User: A tryptophan sits on a helix of the endoribonuclease HigB, at the site this nanobody is modelled against. I'd like to go through mutations of the nanobody one variant at a time.
The target is: MIESFRNKALKRYWTKGDEKGLRADWRLRIKIILDAIEVAHSPEELDIIGFGFHALTGDKNGRYAITVSRNWRITFGWHNSDAIDLDLEDYHGK
The starting binder is: QVQLVEYGGGSVQAGGYLRLSCVASGSTFSDYIMGWYRQAPGKERELVASIRGNGVTNYADSVKGRFTISRDNAKNTVYLQMNSLKPEDTAVYYCAALDLGPDGKRYWGQGTQVTVSS

In silico complex, binder last:
């Protein structure tokens, strides 16, 4: 389950259905990604064709990323069966 | 901060029904995901059902089709309609308010006992 957000626009969407802080062309993709994260029991379940799922390294070790667009990712941590600290980050091929 | 009070617990026969309610006070109710959790003796607390501020629901597999969560944002109240009750539904039921901000804060009620006898 999703347990926390760093990003306010993702939180408002998830909690209240408020899409105003999300680009219109990302909304369906973000919905699909968040719905998948909600039902996953481990991060490995999110290694789905088309997600671009991968573990992050360095100062973001213990976090994961899923592709929203060319330069943008949903990033998150994991604790037990829960996704934590969800964010929307500009990635620029990093 | 939010305070939560559960109502409606009790004892029923298998196949019976109960309706729990939980009244919230304090912060803006619609900003929380509201949930019902339960804890049987010797077991960990588990999610039963949750409902987002926009009305989107989620259910544990063990209760799907039998339990219905709902919320009334005007009354700051969340409900759990429990139908077709089974002895394995026996537990203390806790109302929860989940703030999914960076701290991931959860607020809990005191719990209400539900006992289902065969």
């Amino acid at each position: 389950m999703i347990e926390s957000f760093r990003n306010k626009a993702l939180k408002r969407y998830w909690t209240k259905g408020d899409e105003k802080g999300l680009r219109a062309d990302w909304r369906l993709r973000i919905k699909i990604i968040l719905d998948a994260i909600e039902v996953a029991h481990s991060p490995e379940e999110l290694d789905i064709i088309g997600f671009g799922f991968h573990a992050l390294t360095g100062d973001k070790n213990g976090r994961y990323a899923i592709t929203v667009s060319r330069n943008w990712r949903i990033t998150f941590g994991w604790h037990n069966s829960d996704a934590i600290d969800l964010d929307l980050e500009d990635y620029h091929g990093k | 901060q939010v305070q939560l009070v559960e109502y409606g617990g009790g004892s029923v026969q298998a196949g019976g029904y109960l309706r729990l309610s939980c009244v919230a006070s304090g912060s803006t109710f619609s900003d929380y995901i509201m949930g019902w959790y339960r804890q049987a003796p010797g077991k960990e607390r588990e999610l039963v059902a949750s409902i987002r501020g926009n009305g989107v629901t989620n259910y544990a597999d063990s209760v799907k089709g039998r339990f219905t969560i709902s919320r009334d944002n005007a009354k700051n109240t969340v409900y759990l309609q429990m139908n077709s009750l089974k002895p394995e539904d026996t537990a203390v039921y806790y109302c929860a308010a989940l703030d999914l901000g960076p701290d991931g804060k959860r607020y809990w009620g005191q719990g209400t006992q539900v006992t289902v006898s065969s």

Reply: The structures and binding effects here are all computed, not measured. Numbering runs sequentially along each chain, not by an antibody scheme. The tryptophan is target W14, which binder R52 rests against. Each variant is built on, and compared with, the best design so far.

User: Binder L100, in CDR3, lies against target E3 and F5 and shares a backbone hydrogen bond with F5. How does L100I fare?

Reply: It is predicted to fare far worse. The model cannot place the binder reliably. Isoleucine branches next to the backbone, which may disturb that hydrogen bond.

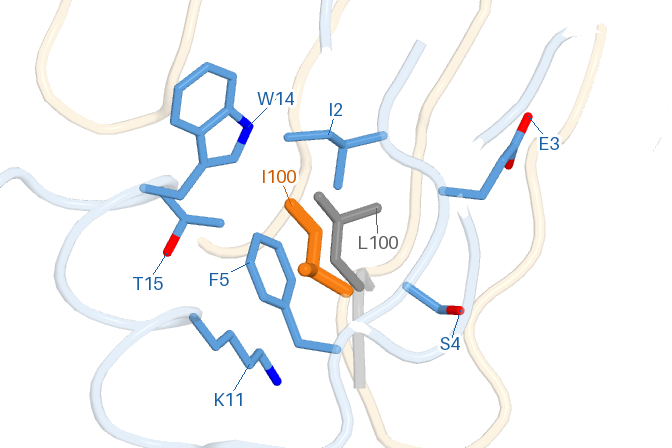
L100I near target E3, F5 and W14, with the old side chain gray, the new one orange and target residues blue. The close-ups each come from a single predicted structure, whose polar contacts are dashed; the description keeps to bonds found in a majority of the models.

User: L98, also in CDR3, has no lasting contact with the target. Would L98K change binding?

Reply: Yes, it is predicted to bind much more strongly. K98 forms a salt bridge with target E3, and binder N54 gains a backbone hydrogen bond with target T15. An idle side chain now complements a charge, which probably explains the gain. L98K is carried forward.

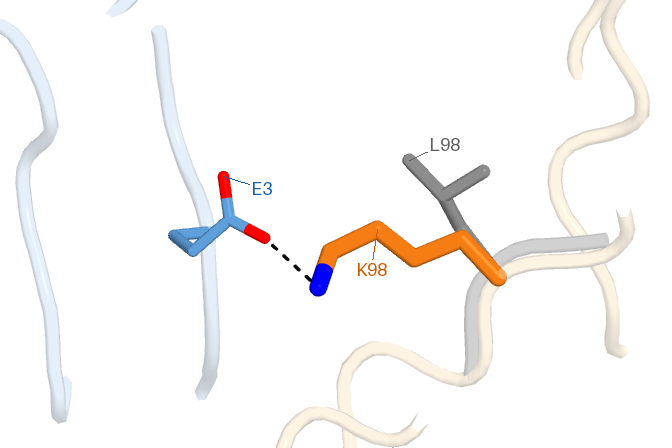
L98K beside target E3.

User: What does L100F do to the complex, replacing the leucine against target E3 and F5?

Reply: It greatly weakens the predicted complex. The ring keeps the leucine's contacts and adds target I2, W14 and T15, while binder N54 loses its bond to T15. Fitting the ring may strain this pose.

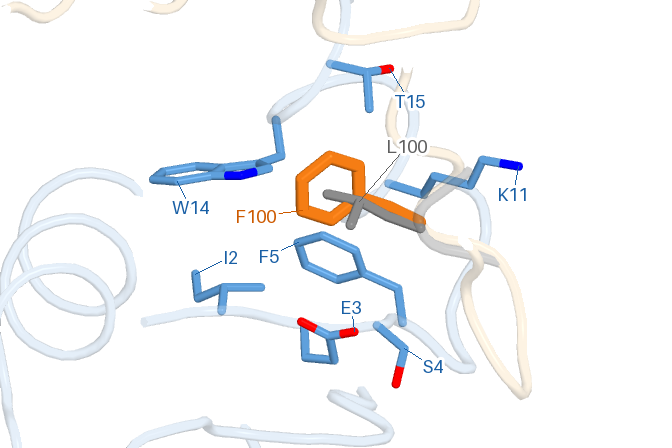
L100F among target I2, F5, W14 and T15.

User: V56 in CDR2 makes no steady contact. True or false: the V56R variant binds less tightly?

Reply: True, according to the prediction. R56 forms a salt bridge with target D35 but also comes near target K31, and that repulsion may outweigh the attraction here.

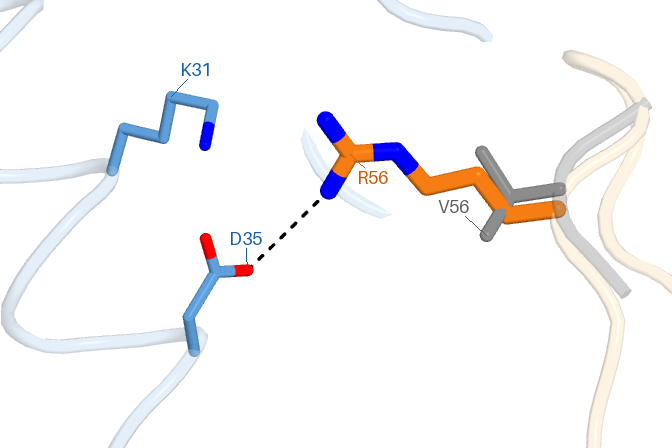
V56R with target K31 and D35.

User: I33 in CDR1 has no steady contact either. What's the verdict on I33Q?

Reply: Unfavorable, with weaker predicted binding. Glutamine finds no partner on the target, so the contacts don't explain the loss.

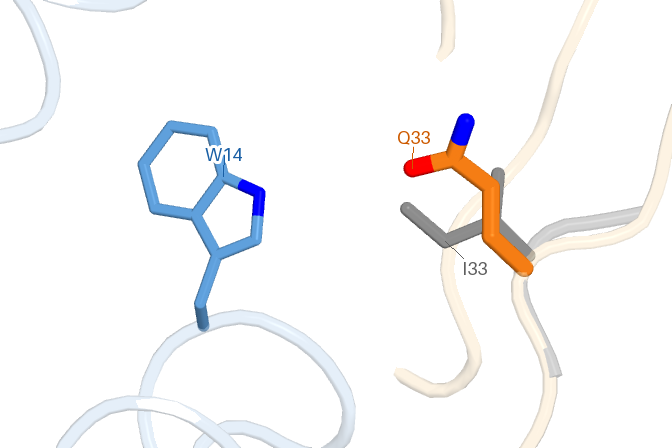
I33Q near target W14.

User: How does I33W fare at that same unengaged position?

Reply: Far worse, in the model. The tryptophan only grazes target M1. Since glutamine also loses, isoleucine's compact, nonpolar shape may help support the binder's loops.

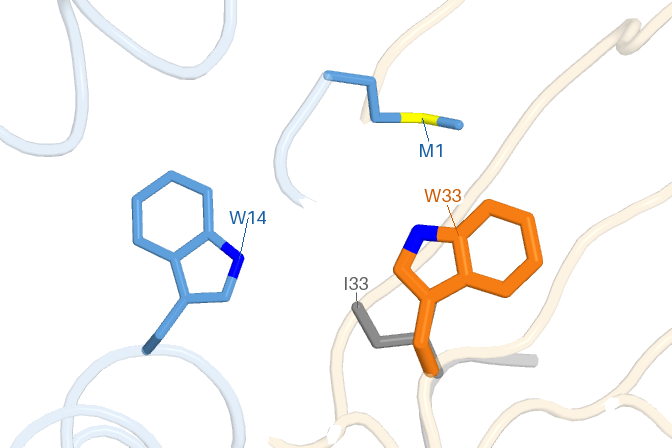
I33W with target M1 and W14.

User: In CDR1, S30 brushes target T15 and K16, and Y32 has no regular contact. In CDR2, R52 rests on target W14. Would S30T/Y32L/R52E change binding?

Reply: Yes, predicted binding is much weaker, with no dependable pose. Arginine stacks well on aromatic rings and glutamate doesn't, but these mutations come together, so none can be singled out.

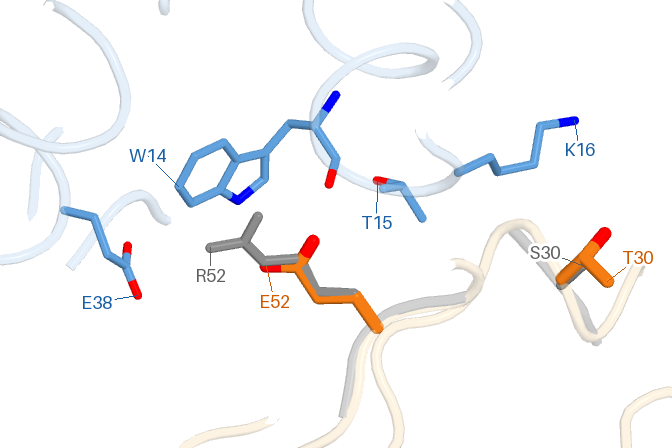
R52E and S30T laid onto the earlier design's pose, near target W14, T15, K16 and E38.

User: What does L100P do, given the leucine's packing on target E3 and F5 and its backbone bond to F5?

Reply: It weakens the modelled complex. P100 retains the backbone bond and lies against target F5 and K11, but leaves E3. With isoleucine and phenylalanine losing too, leucine seems the best fit for this pose.

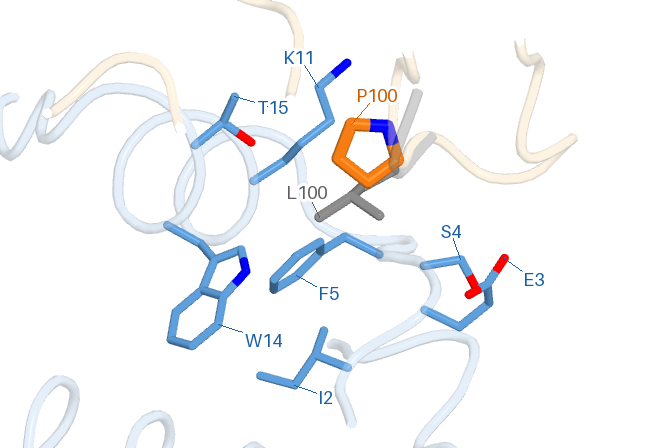
L100P near target E3, F5 and K11.

User: D99 in CDR3 forms a salt bridge with target K11. True or false: D99I binds less tightly?

Reply: True, and by a wide predicted margin. No reliable pose emerges. Isoleucine cannot pair with lysine, and this arrangement probably depends on that pairing.

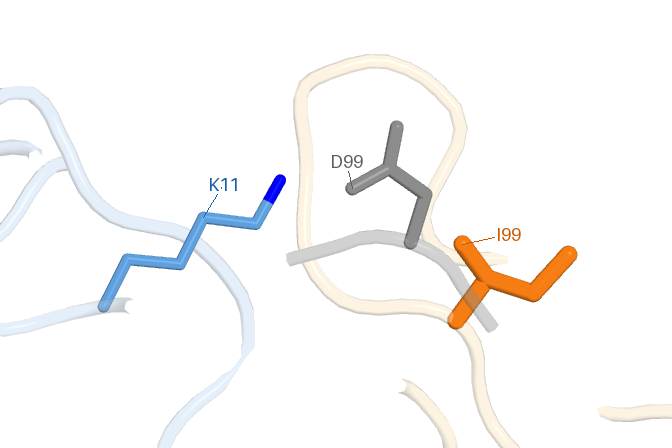
D99I beside target K11.

User: In CDR2, N54 has a backbone bond to target T15 and lies against K16, V56 is free, and N58 grazes target M1. What's the verdict on N54Y/V56R/N58V?

Reply: Very unfavorable, as predicted binding falls sharply. The pose shifts. Y54 hydrogen-bonds to the backbone of target Y13 and covers T15, K16 and G17. R56 meets target K31 and D35, V58 packs against D35 and E38, and the binder's framework reaches the target.

However, binder D31 and D99 lose their salt bridges to target K16 and K11, and binder G53 loses its bond to T15. The new contacts apparently don't repay those losses.

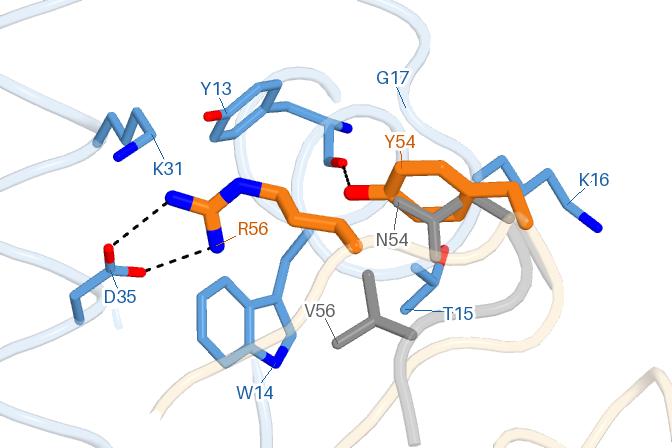
N54Y and V56R with target Y13 to G17, K31 and D35.

User: K98 pairs with target E3. How does K98V fare?

Reply: It is predicted to fare far worse. Valine, like the original leucine, makes no lasting contact, which supports the idea that lysine's charge and reach are what count.

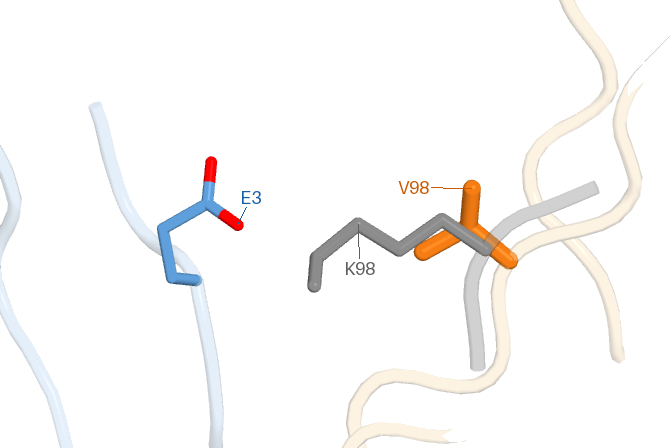
K98V near target E3.

User: G101 in CDR3 lightly touches target S4, F5 and K11. Would G101Y change binding?

Reply: Yes, it is expected to bind more weakly. Y101 lies against target K11, and binder P102 meets target F5 and R6, but K98 trades its salt bridge with E3 for a hydrogen bond to that residue's backbone. Replacing the flexible glycine may reshape the loop at the expense of the charge pair.

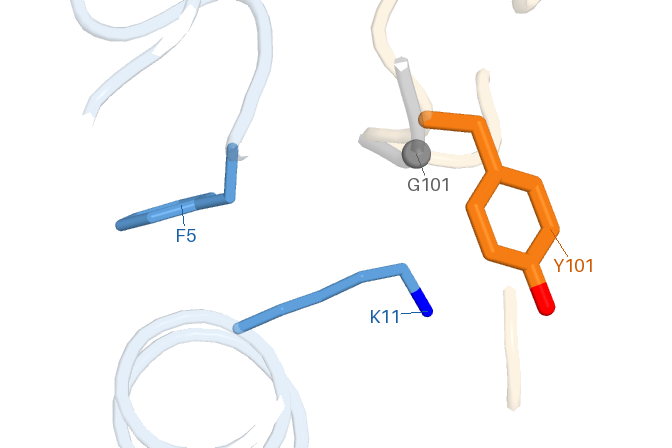
G101Y with target F5 and K11.

User: N54 still sits at target T15 and K16, N58 near M1, and L100 on E3 and F5. What does N54Y/N58V/L100F do to the complex?

Reply: It strengthens the predicted complex, and all three mutations are carried forward. The pose shifts. Y54 bonds to the backbone of target Y13 and W14 and covers W14 through G17, while V58 rests on target D35 and E38. F100 nestles among target I2, F5, W14 and T15, with a backbone hydrogen bond to K11. Binder I33 now meets target W14, and framework Y37 and E46 reach target M1 and H41.

Binder D31, G53 and D99 again lose their bonds. L100F is harmful alone, so the mutations seem to cooperate, perhaps because the shifted pose accommodates the ring.

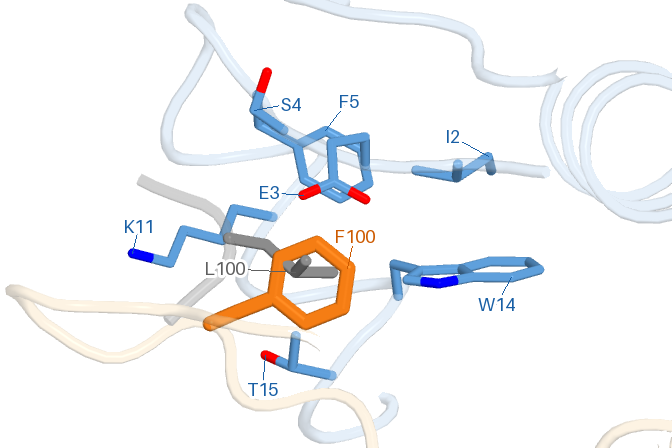
L100F among target I2, F5, K11, W14 and T15.

User: V56 has no steady contact in this pose either. True or false: V56R binds less tightly than the best design so far?

Reply: False. It is predicted to bind more tightly and is carried forward. R56 takes over a salt bridge to target D35 from binder R52 and packs along target K31 despite their like charges. Y54 loses its bond to the W14 backbone.

R56 makes similar contacts in the losing variants, so its value seems to depend on the surrounding design. This variant differs from N54Y/V56R/N58V only by L100F, which shows how much the phenylalanine matters in this setting.

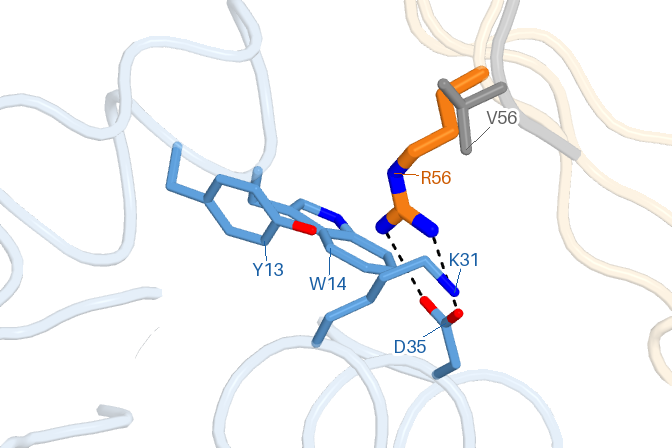
V56R with target Y13, W14, K31 and D35.

User: S50 in CDR2 hydrogen-bonds to target E38. Y54 bonds to the target's Y13 backbone and covers T15 to G17. R106 in CDR3 pairs with target E3 and bonds to the I2 backbone. What's the verdict on S50D/Y54V/R106K?

Reply: Strongly unfavorable in the prediction, which settles on no clear pose. Aspartate may repel E38, valine lacks the tyrosine's ring and hydroxyl, and lysine offers fewer hydrogen bonds than arginine. Their separate costs are unknown.

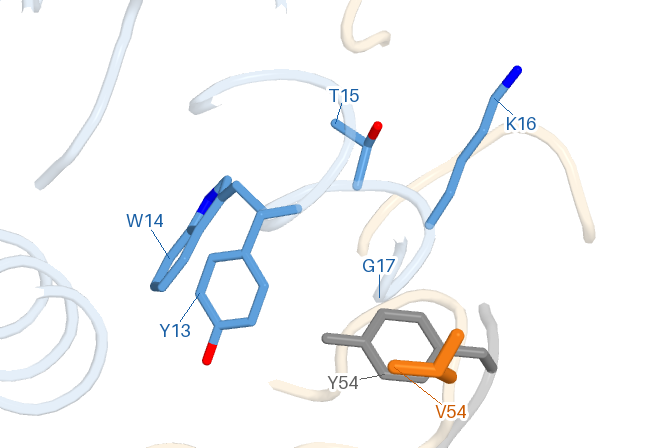
Y54V laid onto the earlier design's pose, near target Y13 to G17.

User: S50 bonds to target E38, V58 rests on D35 and E38, and F100 sits among I2, F5, W14 and T15. How does S50D/V58I/F100H fare?

Reply: Far worse, by prediction. I58 adds contact with target W14, and H100 keeps the ring's contacts while adding hydrogen bonds to W14 and the I2 backbone. But D50 puts a negative charge beside target E38, and binder Y54 loses its bond to Y13. Repulsion is a plausible cause, as is a polar ring in a largely nonpolar pocket, though neither is tested alone.

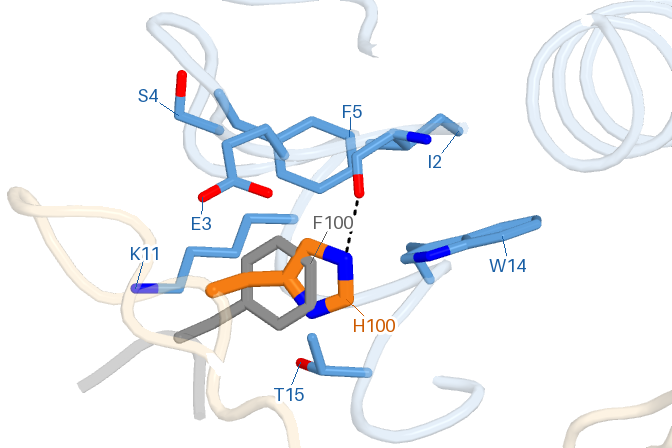
F100H among target I2, F5, W14 and T15.

User: I33 now packs against target W14 and T15. Would I33L change binding?

Reply: Yes, modelled binding is weaker. L33 keeps W14 but loses T15, and binder F100 slips off target I2, although R56 gains contact with target Y13. Isoleucine's particular branching may help seat the neighbouring side chains.

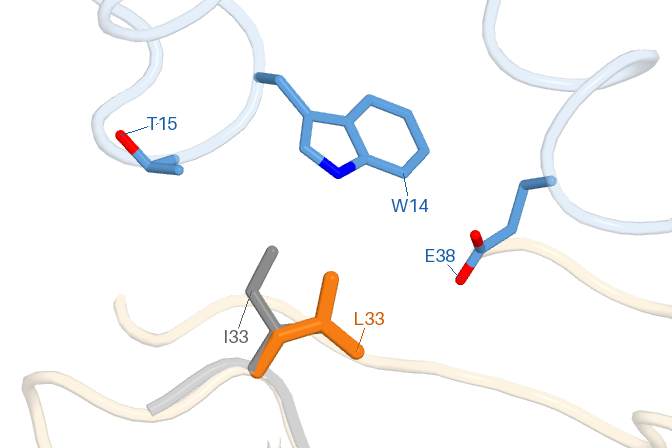
I33L with target W14, T15 and E38.

User: What does Y54S do, replacing the tyrosine that bonds to the target's Y13 backbone and covers T15 to G17?

Reply: It greatly weakens the predicted complex. Serine only skims target K16. It has a hydroxyl too, but is probably too short to reach Y13 or cover that surface.

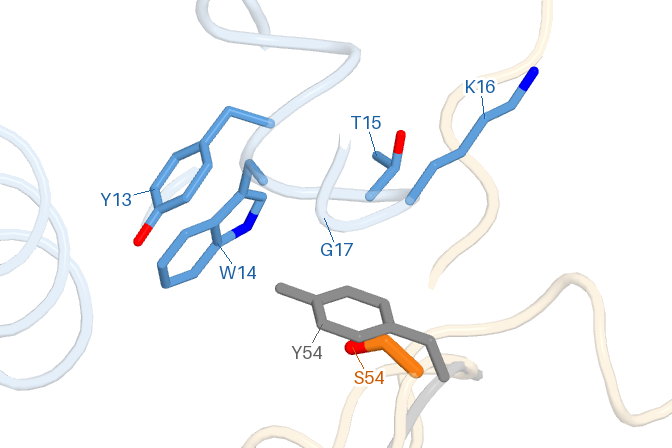
Y54S near target Y13 to G17.

User: Y54N replaces the same tyrosine with the starting residue. True or false: it binds less tightly?

Reply: True, predicted binding is weaker. N54 hydrogen-bonds to the backbone of target K16 but gives up the Y13 bond and the ring's packing. Together with the serine result, this suggests that tyrosine's size and reach matter in the shifted pose.

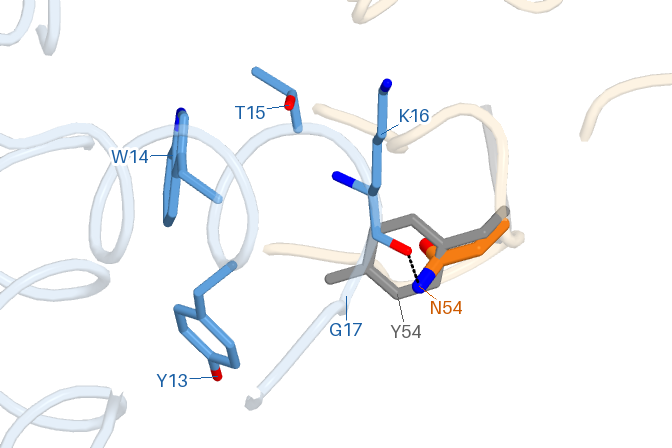
Y54N near target Y13 to G17.

User: Which design comes out best overall?

Reply: The one carrying N54Y/V56R/N58V/L98K/L100F. It is predicted to bind far better than the starting design, and its interface is modelled with confidence.
Its sequence is: QVQLVEYGGGSVQAGGYLRLSCVASGSTFSDYIMGWYRQAPGKERELVASIRGYGRTVYADSVKGRFTISRDNAKNTVYLQMNSLKPEDTAVYYCAAKDFGPDGKRYWGQGTQVTVSS

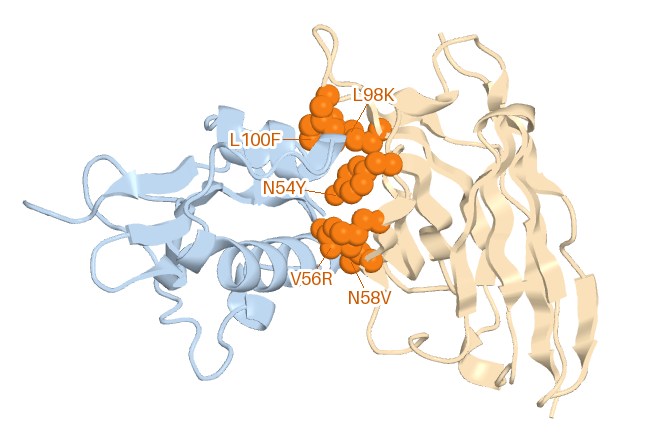
The whole final complex, with the target pale blue, the binder pale orange and the side chains that differ from the start as orange spheres.

User: What does this target want from a binder?

Reply: The predictions favor positive charge at target E3, supplied by binder K98 and R106, with lysine at 98 giving the clearest single gain. Around target W14 they favor close packing: isoleucine at 33, phenylalanine at 100 reaching I2 and F5, and tyrosine at 54 covering T15 to G17 and bonding to the Y13 backbone. Binder R52 also rests on W14, though it is never changed alone.

At target D35 and E38, the favored design has arginine at 56, valine at 58 and a small, neutral hydrogen-bonding serine at 50. Framework Y37, E46 and L47 extend the interface over target M1, E38, V39 and H41.

The predictions disfavor short nonpolar residues at 98, small ones at 54 in the final pose, tyrosine in place of G101, and every replacement tried at 33. An acid facing target E38 is probably also best avoided. Context matters throughout: F100 and R56 each lose in the earlier pose and are favored only alongside the other mutations.